# Designing a minibinder against TsaE

The target is the bacterial tRNA threonylcarbamoyladenosine biosynthesis protein TsaE.

Target sequence: MSPITFSVNSINDLSKVAEKIHKLSSYNRIFLFDGEMGSGKTTLIKYIVALFGIKEASSPTFSIINTYLGNKSQSIYHVDCYRIENENEIENIGLLEILYGENLCFIEWPEKIHNFLPNNYVKIDINIENNLRKITIET

Starting binder sequence: SLAEALERAKREAIALRDARKRVRERMAANGDDNPDSPLGRRARRLFAIWRRLARLIFRLTIAIANQ

Predicted complex (target, then binder):
């Protein structure tokens, strides 16, 4: 599938991106969020999970993994790999079971775990260029 | 090779996950919430194999990285 790019200048634009990702979640489990610190990864994820009825989403930077319970009793994982320093942490927190399980996973800083990923995922790239935020979705 | 083994393990892990999901869907359709029913025991066996396979994926990934 060809990449889709959104120019994001407003909350309304961001909500449209979140809606697209929510639709893709009917066919995909793993969503990877690439972007520099402060690019809006966590904010976008908050908008996405709000569509599942989750009101209090926060960055799991310290905990590495947050688990949310959606409106239909589905578990949703929000993973922030920024603080992962070695492979033993990956095993100890049970991340492989999450990556190869049934539930939706929204993953920040996915390069830290690249080699462990299943083959099918959606990649979201948030890039700021000339004061413009562009969000690209690749399946 | 290790790379071929890793790819097989990834595919098998997904297949086992999906098989267990189908068993649990059958249980729900039948009103079966008993983990010790025939379907319940099958779901537990699939989960145990899947867990071992997830650990194998981890070990194979590390082994490849150390080559």
């Amino acid at each position: 599938m060809s990449p889709i790019t959104f120019s994001v200048n407003s909350i309304n634009d961001l909500s449209k991106v979140a809606e697209k990702i929510h639709k893709l979640s009917s066919y995909n489990r793993i969503f990877l969020f690439d972007g520099e610190m402060g690019s809006g990864k966590t904010t976008l994820i908050k908008y996405i999970v709000a569509l599942f009825g989750i009101k209090e989403a926060s960055s799991p930077t310290f905990s590495i993994i947050n688990t949310y319970l959606g409106n239909k009793s589905q578990s949703i994982y929000h993973v922030d790999c920024y603080r992962i320093e070695n492979e033993n942490e990956i095993e100890n927190i049970g991340l492989l079971e999450i990556l190869y399980g049934e539930n939706l996973c929204f993953i920040e800083w996915p390069e830290k775990i690249h080699n462990f990923l299943p083959n099918n995922y959606v990649k979201i790239d948030i890039n700021i260029e000339n004061n413009l935020r562009k969000i690209t979705i690749e399946t | 090779s290790l790379a071929e083994a890793l790819e097989r393990a990834k595919r098998e892990a997904i297949a086992l996950r999906d098989a267990r999901k189908r068993v649990r869907e059958r249980m729900a359709a039948n009103g079966d919430d008993n983990p010790d029913s025939p379907l319940g025991r099958r779901a537990r066996r699939l989960f145990a194999i899947w867990r071992r396979l997830a650990r194998l994926i981890f070990r194979l990934t590390i082994a490849i990285a150390n080559q």

All structures and effects on binding here are computed predictions, untested by experiment.

## The binder's helices and the target's Asn119 loop

Q: What comes of changing Phe47 to Tyr in the binder's second helix?

A: The variant scores about level with the start, which remains the working design. Neither ring keeps steady contact with the target, so the added hydroxyl probably has no partner there.

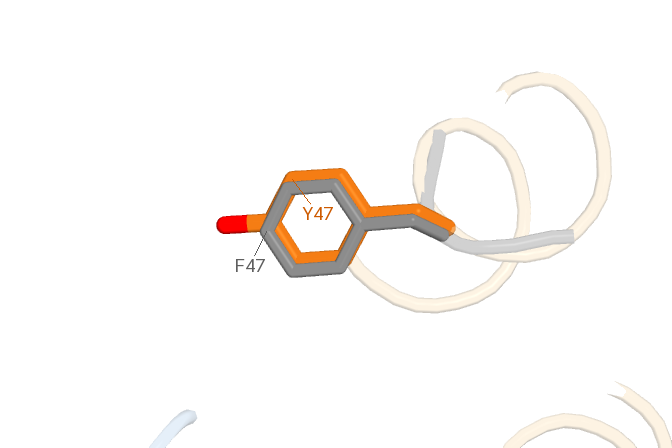
Phe47 to Tyr, with the old side chain gray and the new one orange; target residues, blue in close-ups, are too distant to appear here. Here and below, any dashes link polar atoms that lie close in one sampled model; the text counts only contacts that most of the models share.

Q: How does Trp50 to Ser, one turn along, fare?

A: It scores far below the working design. Tryptophan lies against the target's Glu97 and Tyr100 and hydrogen-bonds to the Tyr100 backbone. With serine, the binder cannot be placed reliably. Such a short side chain presumably lacks both the ring's broad surface and its reach.

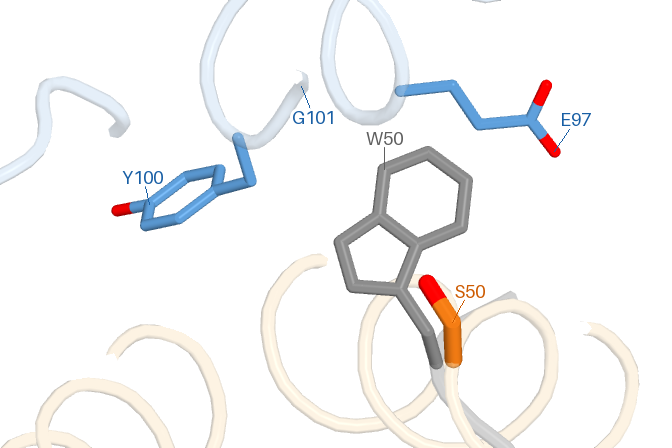
Trp50 to Ser, overlaid on the earlier design's pose, with target Glu97, Tyr100 and Gly101.

Q: What about Glu7 to Gln in the binder's first helix?

A: This replacement scores above the working design and is carried forward. Both residues hydrogen-bond to the target's Asn119, so the contacts alone do not explain the gain. A neutral amide, able to donate as well as accept hydrogen bonds, may suit this loop better than a charged group.

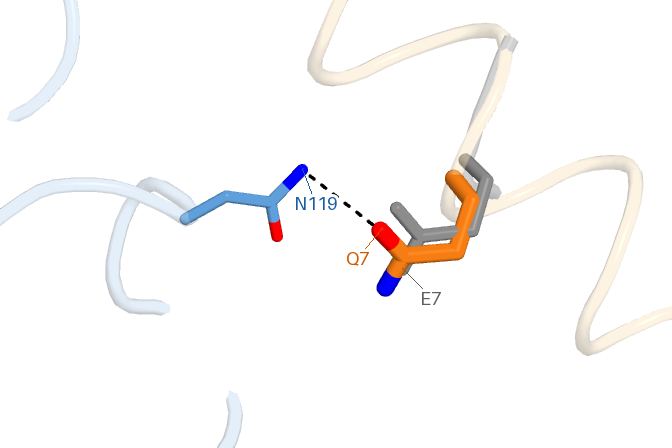
Glu7 to Gln beside target Asn119.

Q: Where does Phe58 to Tyr, in the second helix, leave the design?

A: It scores below the working design. Phenylalanine nestles among the target's Glu87, Ile90, Glu91, Leu96 and Phe116. Tyrosine adds hydrogen bonds to target Asn88 and the Glu87 backbone but loses Ile90. Binder Ala54 also parts from target Leu96, and binder Ile62 from target Phe116. The new polar contacts apparently fail to repay the lost hydrophobic packing.

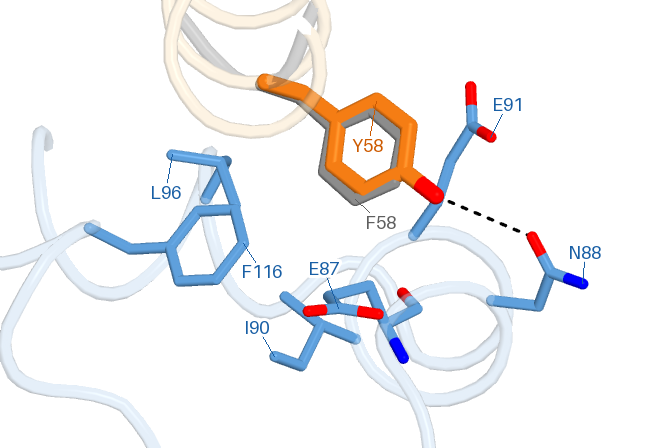
Phe58 to Tyr among target Glu87, Asn88, Ile90, Glu91, Leu96 and Phe116.

Q: What does Ile14 to Tyr do in the first helix?

A: The result scores far below the working design. Isoleucine rests against the target's Tyr100, whereas the variant yields no trustworthy arrangement of the complex. A long, rigid ring may fit poorly where a compact, branched side chain sits.

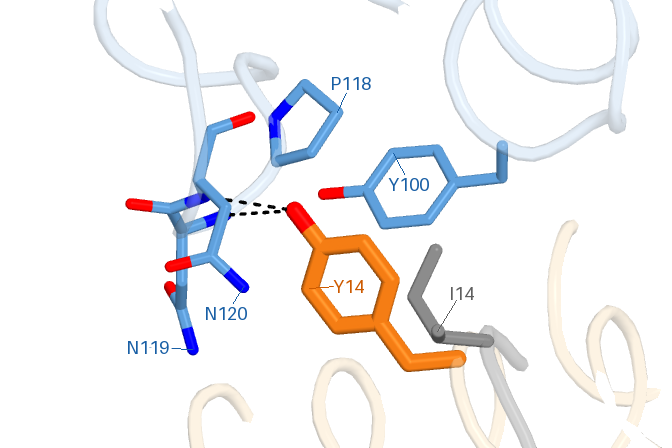
Ile14 to Tyr with target Tyr100, Pro118, Asn119 and Asn120.

Q: Back at binder position 7, how does Gln7 to Arg compare?

A: Arginine scores below the working design. The hydrogen bond to the target's Asn119 disappears with nothing steady in its place, and binder Ile62 loses touch with target Phe116. Glutamine's shorter, neutral side chain seems the better match for this loop.

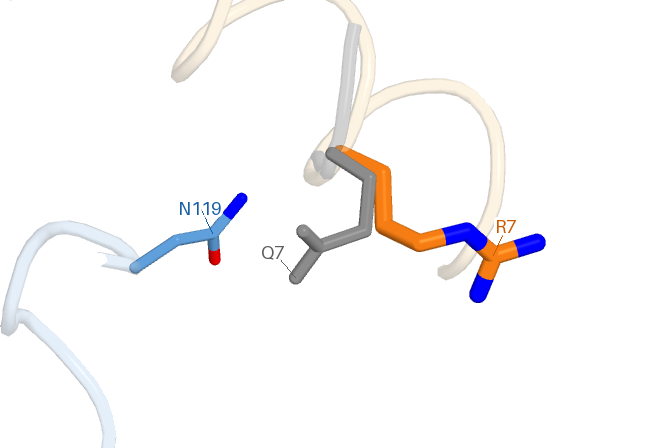
Gln7 to Arg near target Asn119.

## Around the target's Leu96, Tyr100 and Glu102

Q: What follows from Ala54 to Lys in the binder's second helix?

A: This trial scores far below the working design. Alanine's methyl group touches the target's Leu96, and with lysine the binder's placement becomes uncertain. A likely cause is the cost of pressing a long, charged side chain against a hydrophobic surface.

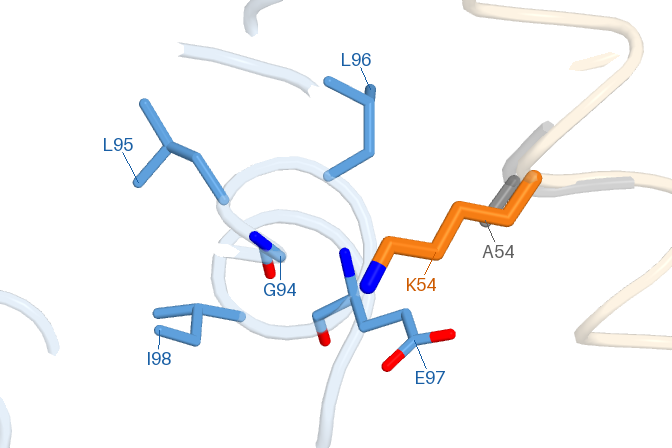
Ala54 to Lys, overlaid on the earlier design's pose, with target Gly94 through Ile98.

Q: How does the design respond to Lys21 to Ser in the first helix?

A: It scores about even with the working design, so lysine stays. Lysine leans on the target's Glu102 but also sits near the positive charge of target Arg29. Serine only grazes Glu102. Relief from repulsion may offset the lost contact, or the position may simply matter little.

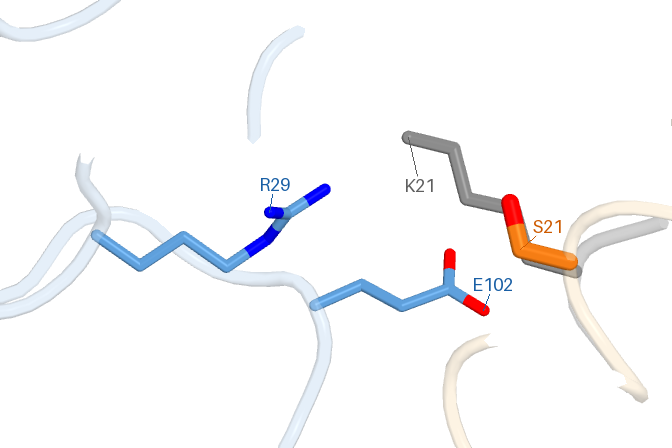
Lys21 to Ser with target Arg29 and Glu102.

Q: And Glu12 to Met, in the same helix?

A: Methionine scores below the working design. Neither residue has a lasting contact with the target, although binder Ala54 loses its contact with target Leu96. The effect may be indirect, and the local contacts do not explain it.

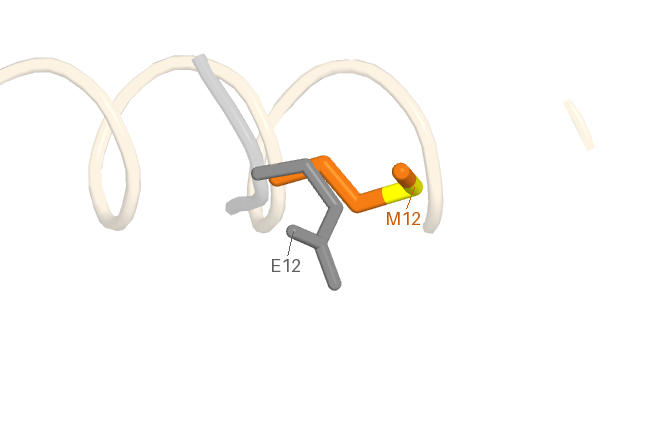
Glu12 to Met, with no target residue near enough to draw.

Q: What is the effect of Ile14 to Met in the binder?

A: The variant scores far below the working design. Methionine still meets the target's Tyr100, but binder Ala54 again separates from target Leu96. Touching Tyr100 appears insufficient: isoleucine's stiffer, branched shape may seat the helices in a way that neither methionine nor tyrosine does.

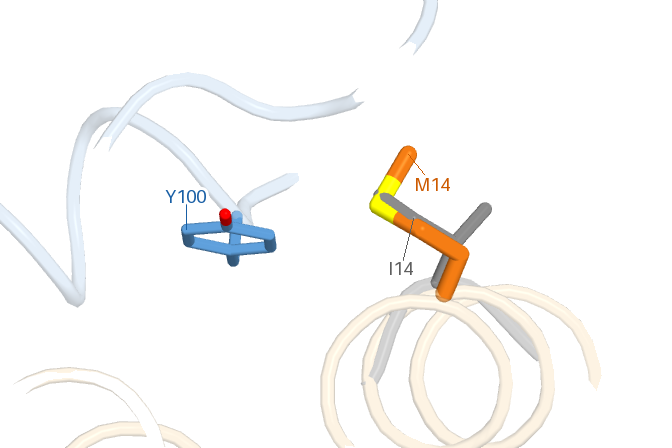
Ile14 to Met beside target Tyr100.

Q: How does Arg24 to Lys, farther along the first helix, turn out?

A: It scores below the working design. Either residue forms a salt bridge with the target's Glu102, so the contacts give no clear reason. Arginine's longer reach and broad guanidinium group may offer the carboxylate better geometry.

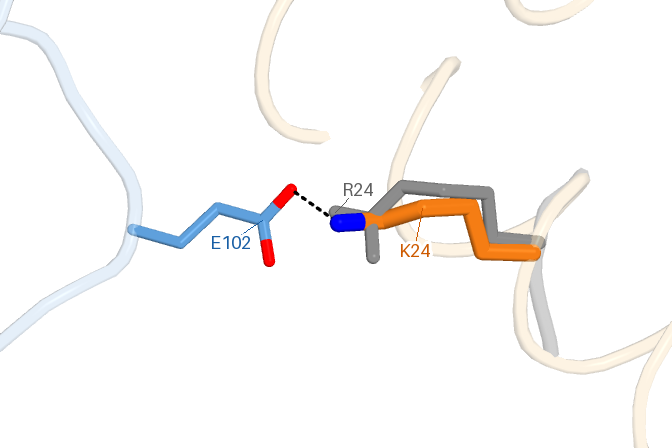
Arg24 to Lys beside target Glu102.

## The target's Asn115 region and Glu97

Q: What happens with Lys10 to Met in the binder's first helix?

A: This replacement scores far below the working design. Lysine lies along the target's Tyr100 and hydrogen-bonds to the backbone of target Asn115 and Leu117. The methionine variant has no dependable bound model. Methionine resembles lysine's stem but lacks its amino group, which suggests that the backbone bonds matter.

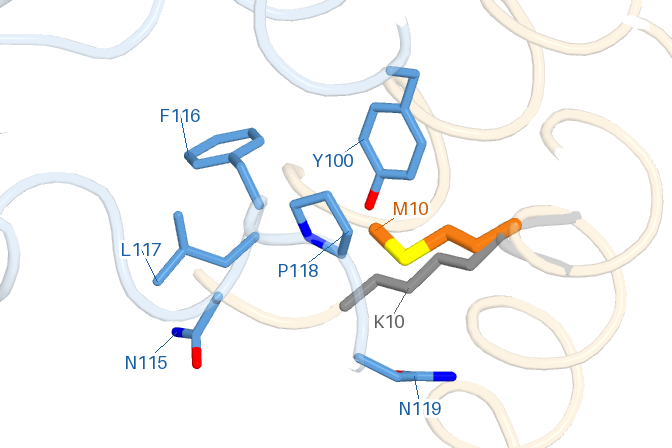
Lys10 to Met, overlaid on the earlier design's pose, with target Tyr100 and Asn115 through Asn119.

Q: Where does Arg51 to Glu, in the second helix, land?

A: Glutamate scores far below the working design. Arginine forms a salt bridge with the target's Glu97, while glutamate finds no steady partner, and binder Ala54 loses target Leu96. The reversed charge probably turns attraction into repulsion.

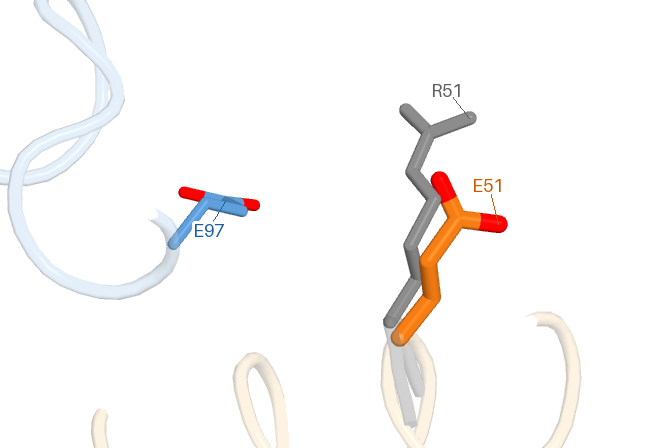
Arg51 to Glu near target Glu97.

Q: What does Thr61 to Val bring, near the end of that helix?

A: It scores above the working design and is kept alongside Gln7. Both side chains sit against the target's Asn115 and Phe116. Valine trades a hydroxyl for a methyl while keeping the branched shape, which plausibly suits the nonpolar ring. The gain comes even though binder Ile62 slips away from Phe116.

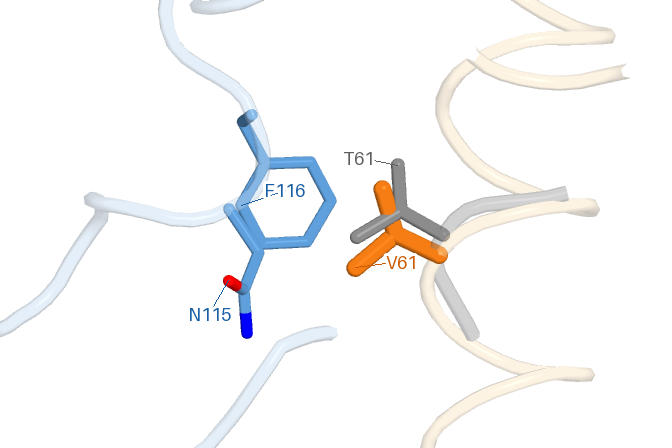
Thr61 to Val with target Asn115 and Phe116.

## The target's Tyr100 helix and adjoining loop

Q: How does Ile57 to Met fare in the binder's second helix?

A: The result scores far below the working design. Isoleucine spans the target's Leu96 and Tyr100, but methionine retains only Tyr100. Binder Arg20 also loses its salt bridge to target Glu102, and binder Trp50 its hydrogen bond to the Tyr100 backbone. These scattered losses suggest that isoleucine helps position the whole binding face.

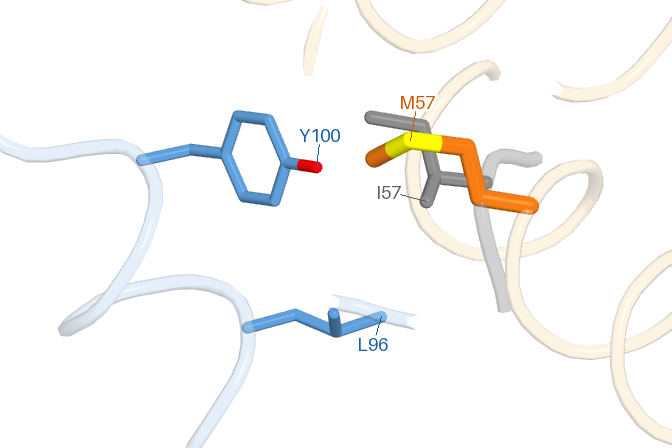
Ile57 to Met with target Leu96 and Tyr100.

Q: What about Ala54 to Val, one turn earlier?

A: Valine scores above the working design and joins Gln7 and Val61. Where alanine reaches only the target's Leu96, valine also meets Glu97 and Tyr100. A modest nonpolar addition seems to fill spare room without lysine's length or charge.

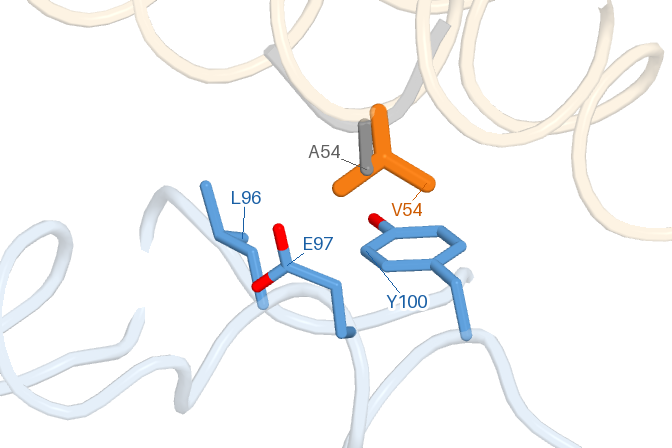
Ala54 to Val with target Leu96, Glu97 and Tyr100.

Q: What comes of Trp50 to Ile in the same helix?

A: This trial scores far below the working design. Tryptophan covers the target's Glu97 and Tyr100 and bonds to the Tyr100 backbone, whereas isoleucine leaves the binder's position unresolved. Together with serine, this suggests that neither a small polar group nor a hydrophobic one can stand in for the indole ring.

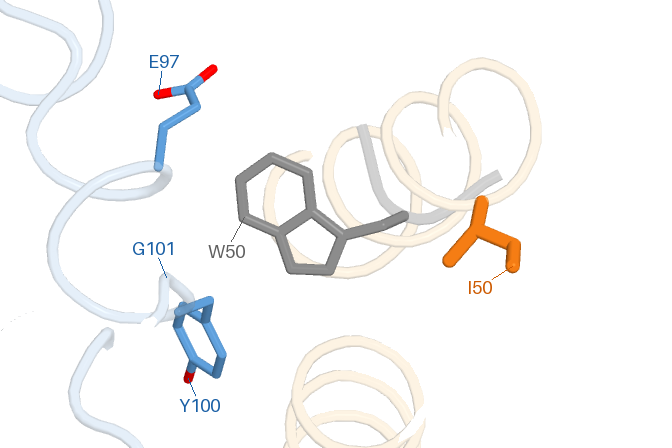
Trp50 to Ile, overlaid on the earlier design's pose, with target Glu97, Tyr100 and Gly101.

Q: How does Lys21 to Leu compare, in the first helix?

A: It scores roughly level with the working design and is not adopted. Leucine rests against the target's Glu102 as lysine does. As with serine, the positive charge appears dispensable here.

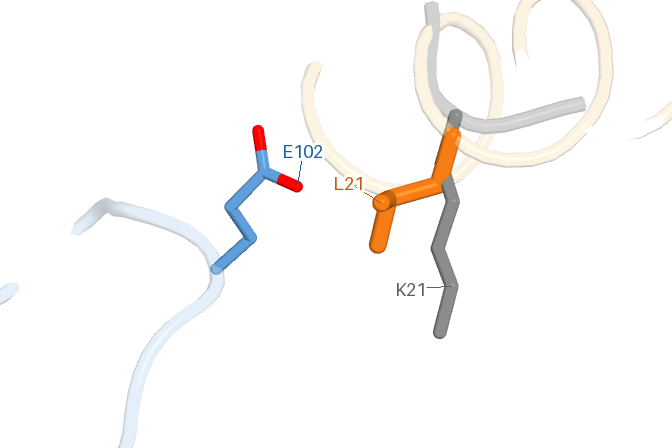
Lys21 to Leu beside target Glu102.

## The whole interface

The best design combines Glu7 to Gln, Ala54 to Val and Thr61 to Val. It scores far above the start, and its interface is predicted with confidence.

Final binder sequence: SLAEALQRAKREAIALRDARKRVRERMAANGDDNPDSPLGRRARRLFAIWRRLVRLIFRLVIAIANQ

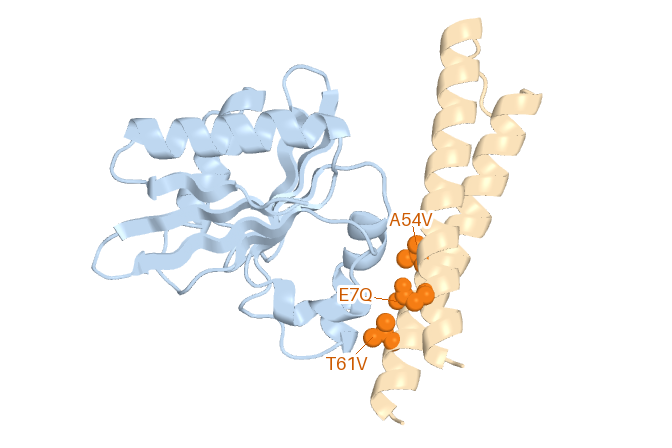
The final complex, with the target pale blue, the binder pale orange and side chains that differ from the start as orange spheres.

The predictions favor compact, branched hydrophobic side chains at the heart of the interface: binder Ile14, Val54 and Ile57 around the target's Tyr100, with Val54 also reaching Leu96, and binder Val61 against target Asn115 and Phe116. They favor tryptophan at binder position 50, where it combines packing with a backbone hydrogen bond, and phenylalanine over tyrosine at 58.

Around that core, the preferred polar residues are binder Gln7 for target Asn119, Lys10 for the target backbone at Asn115 and Leu117, and Arg24 for target Glu102. Arginine is also preferred to glutamate at binder position 51, although its Glu97 salt bridge is not a steady feature of the final model. Binder positions 21 and 47 tolerate the replacements tried.

For predicted binding, the changes to avoid in the binder are methionine at 10, 12, 14 or 57, tyrosine at 14 or 58, a long charged residue at 7 or 54, lysine at 24, an acid at 51, and shrinking Trp50.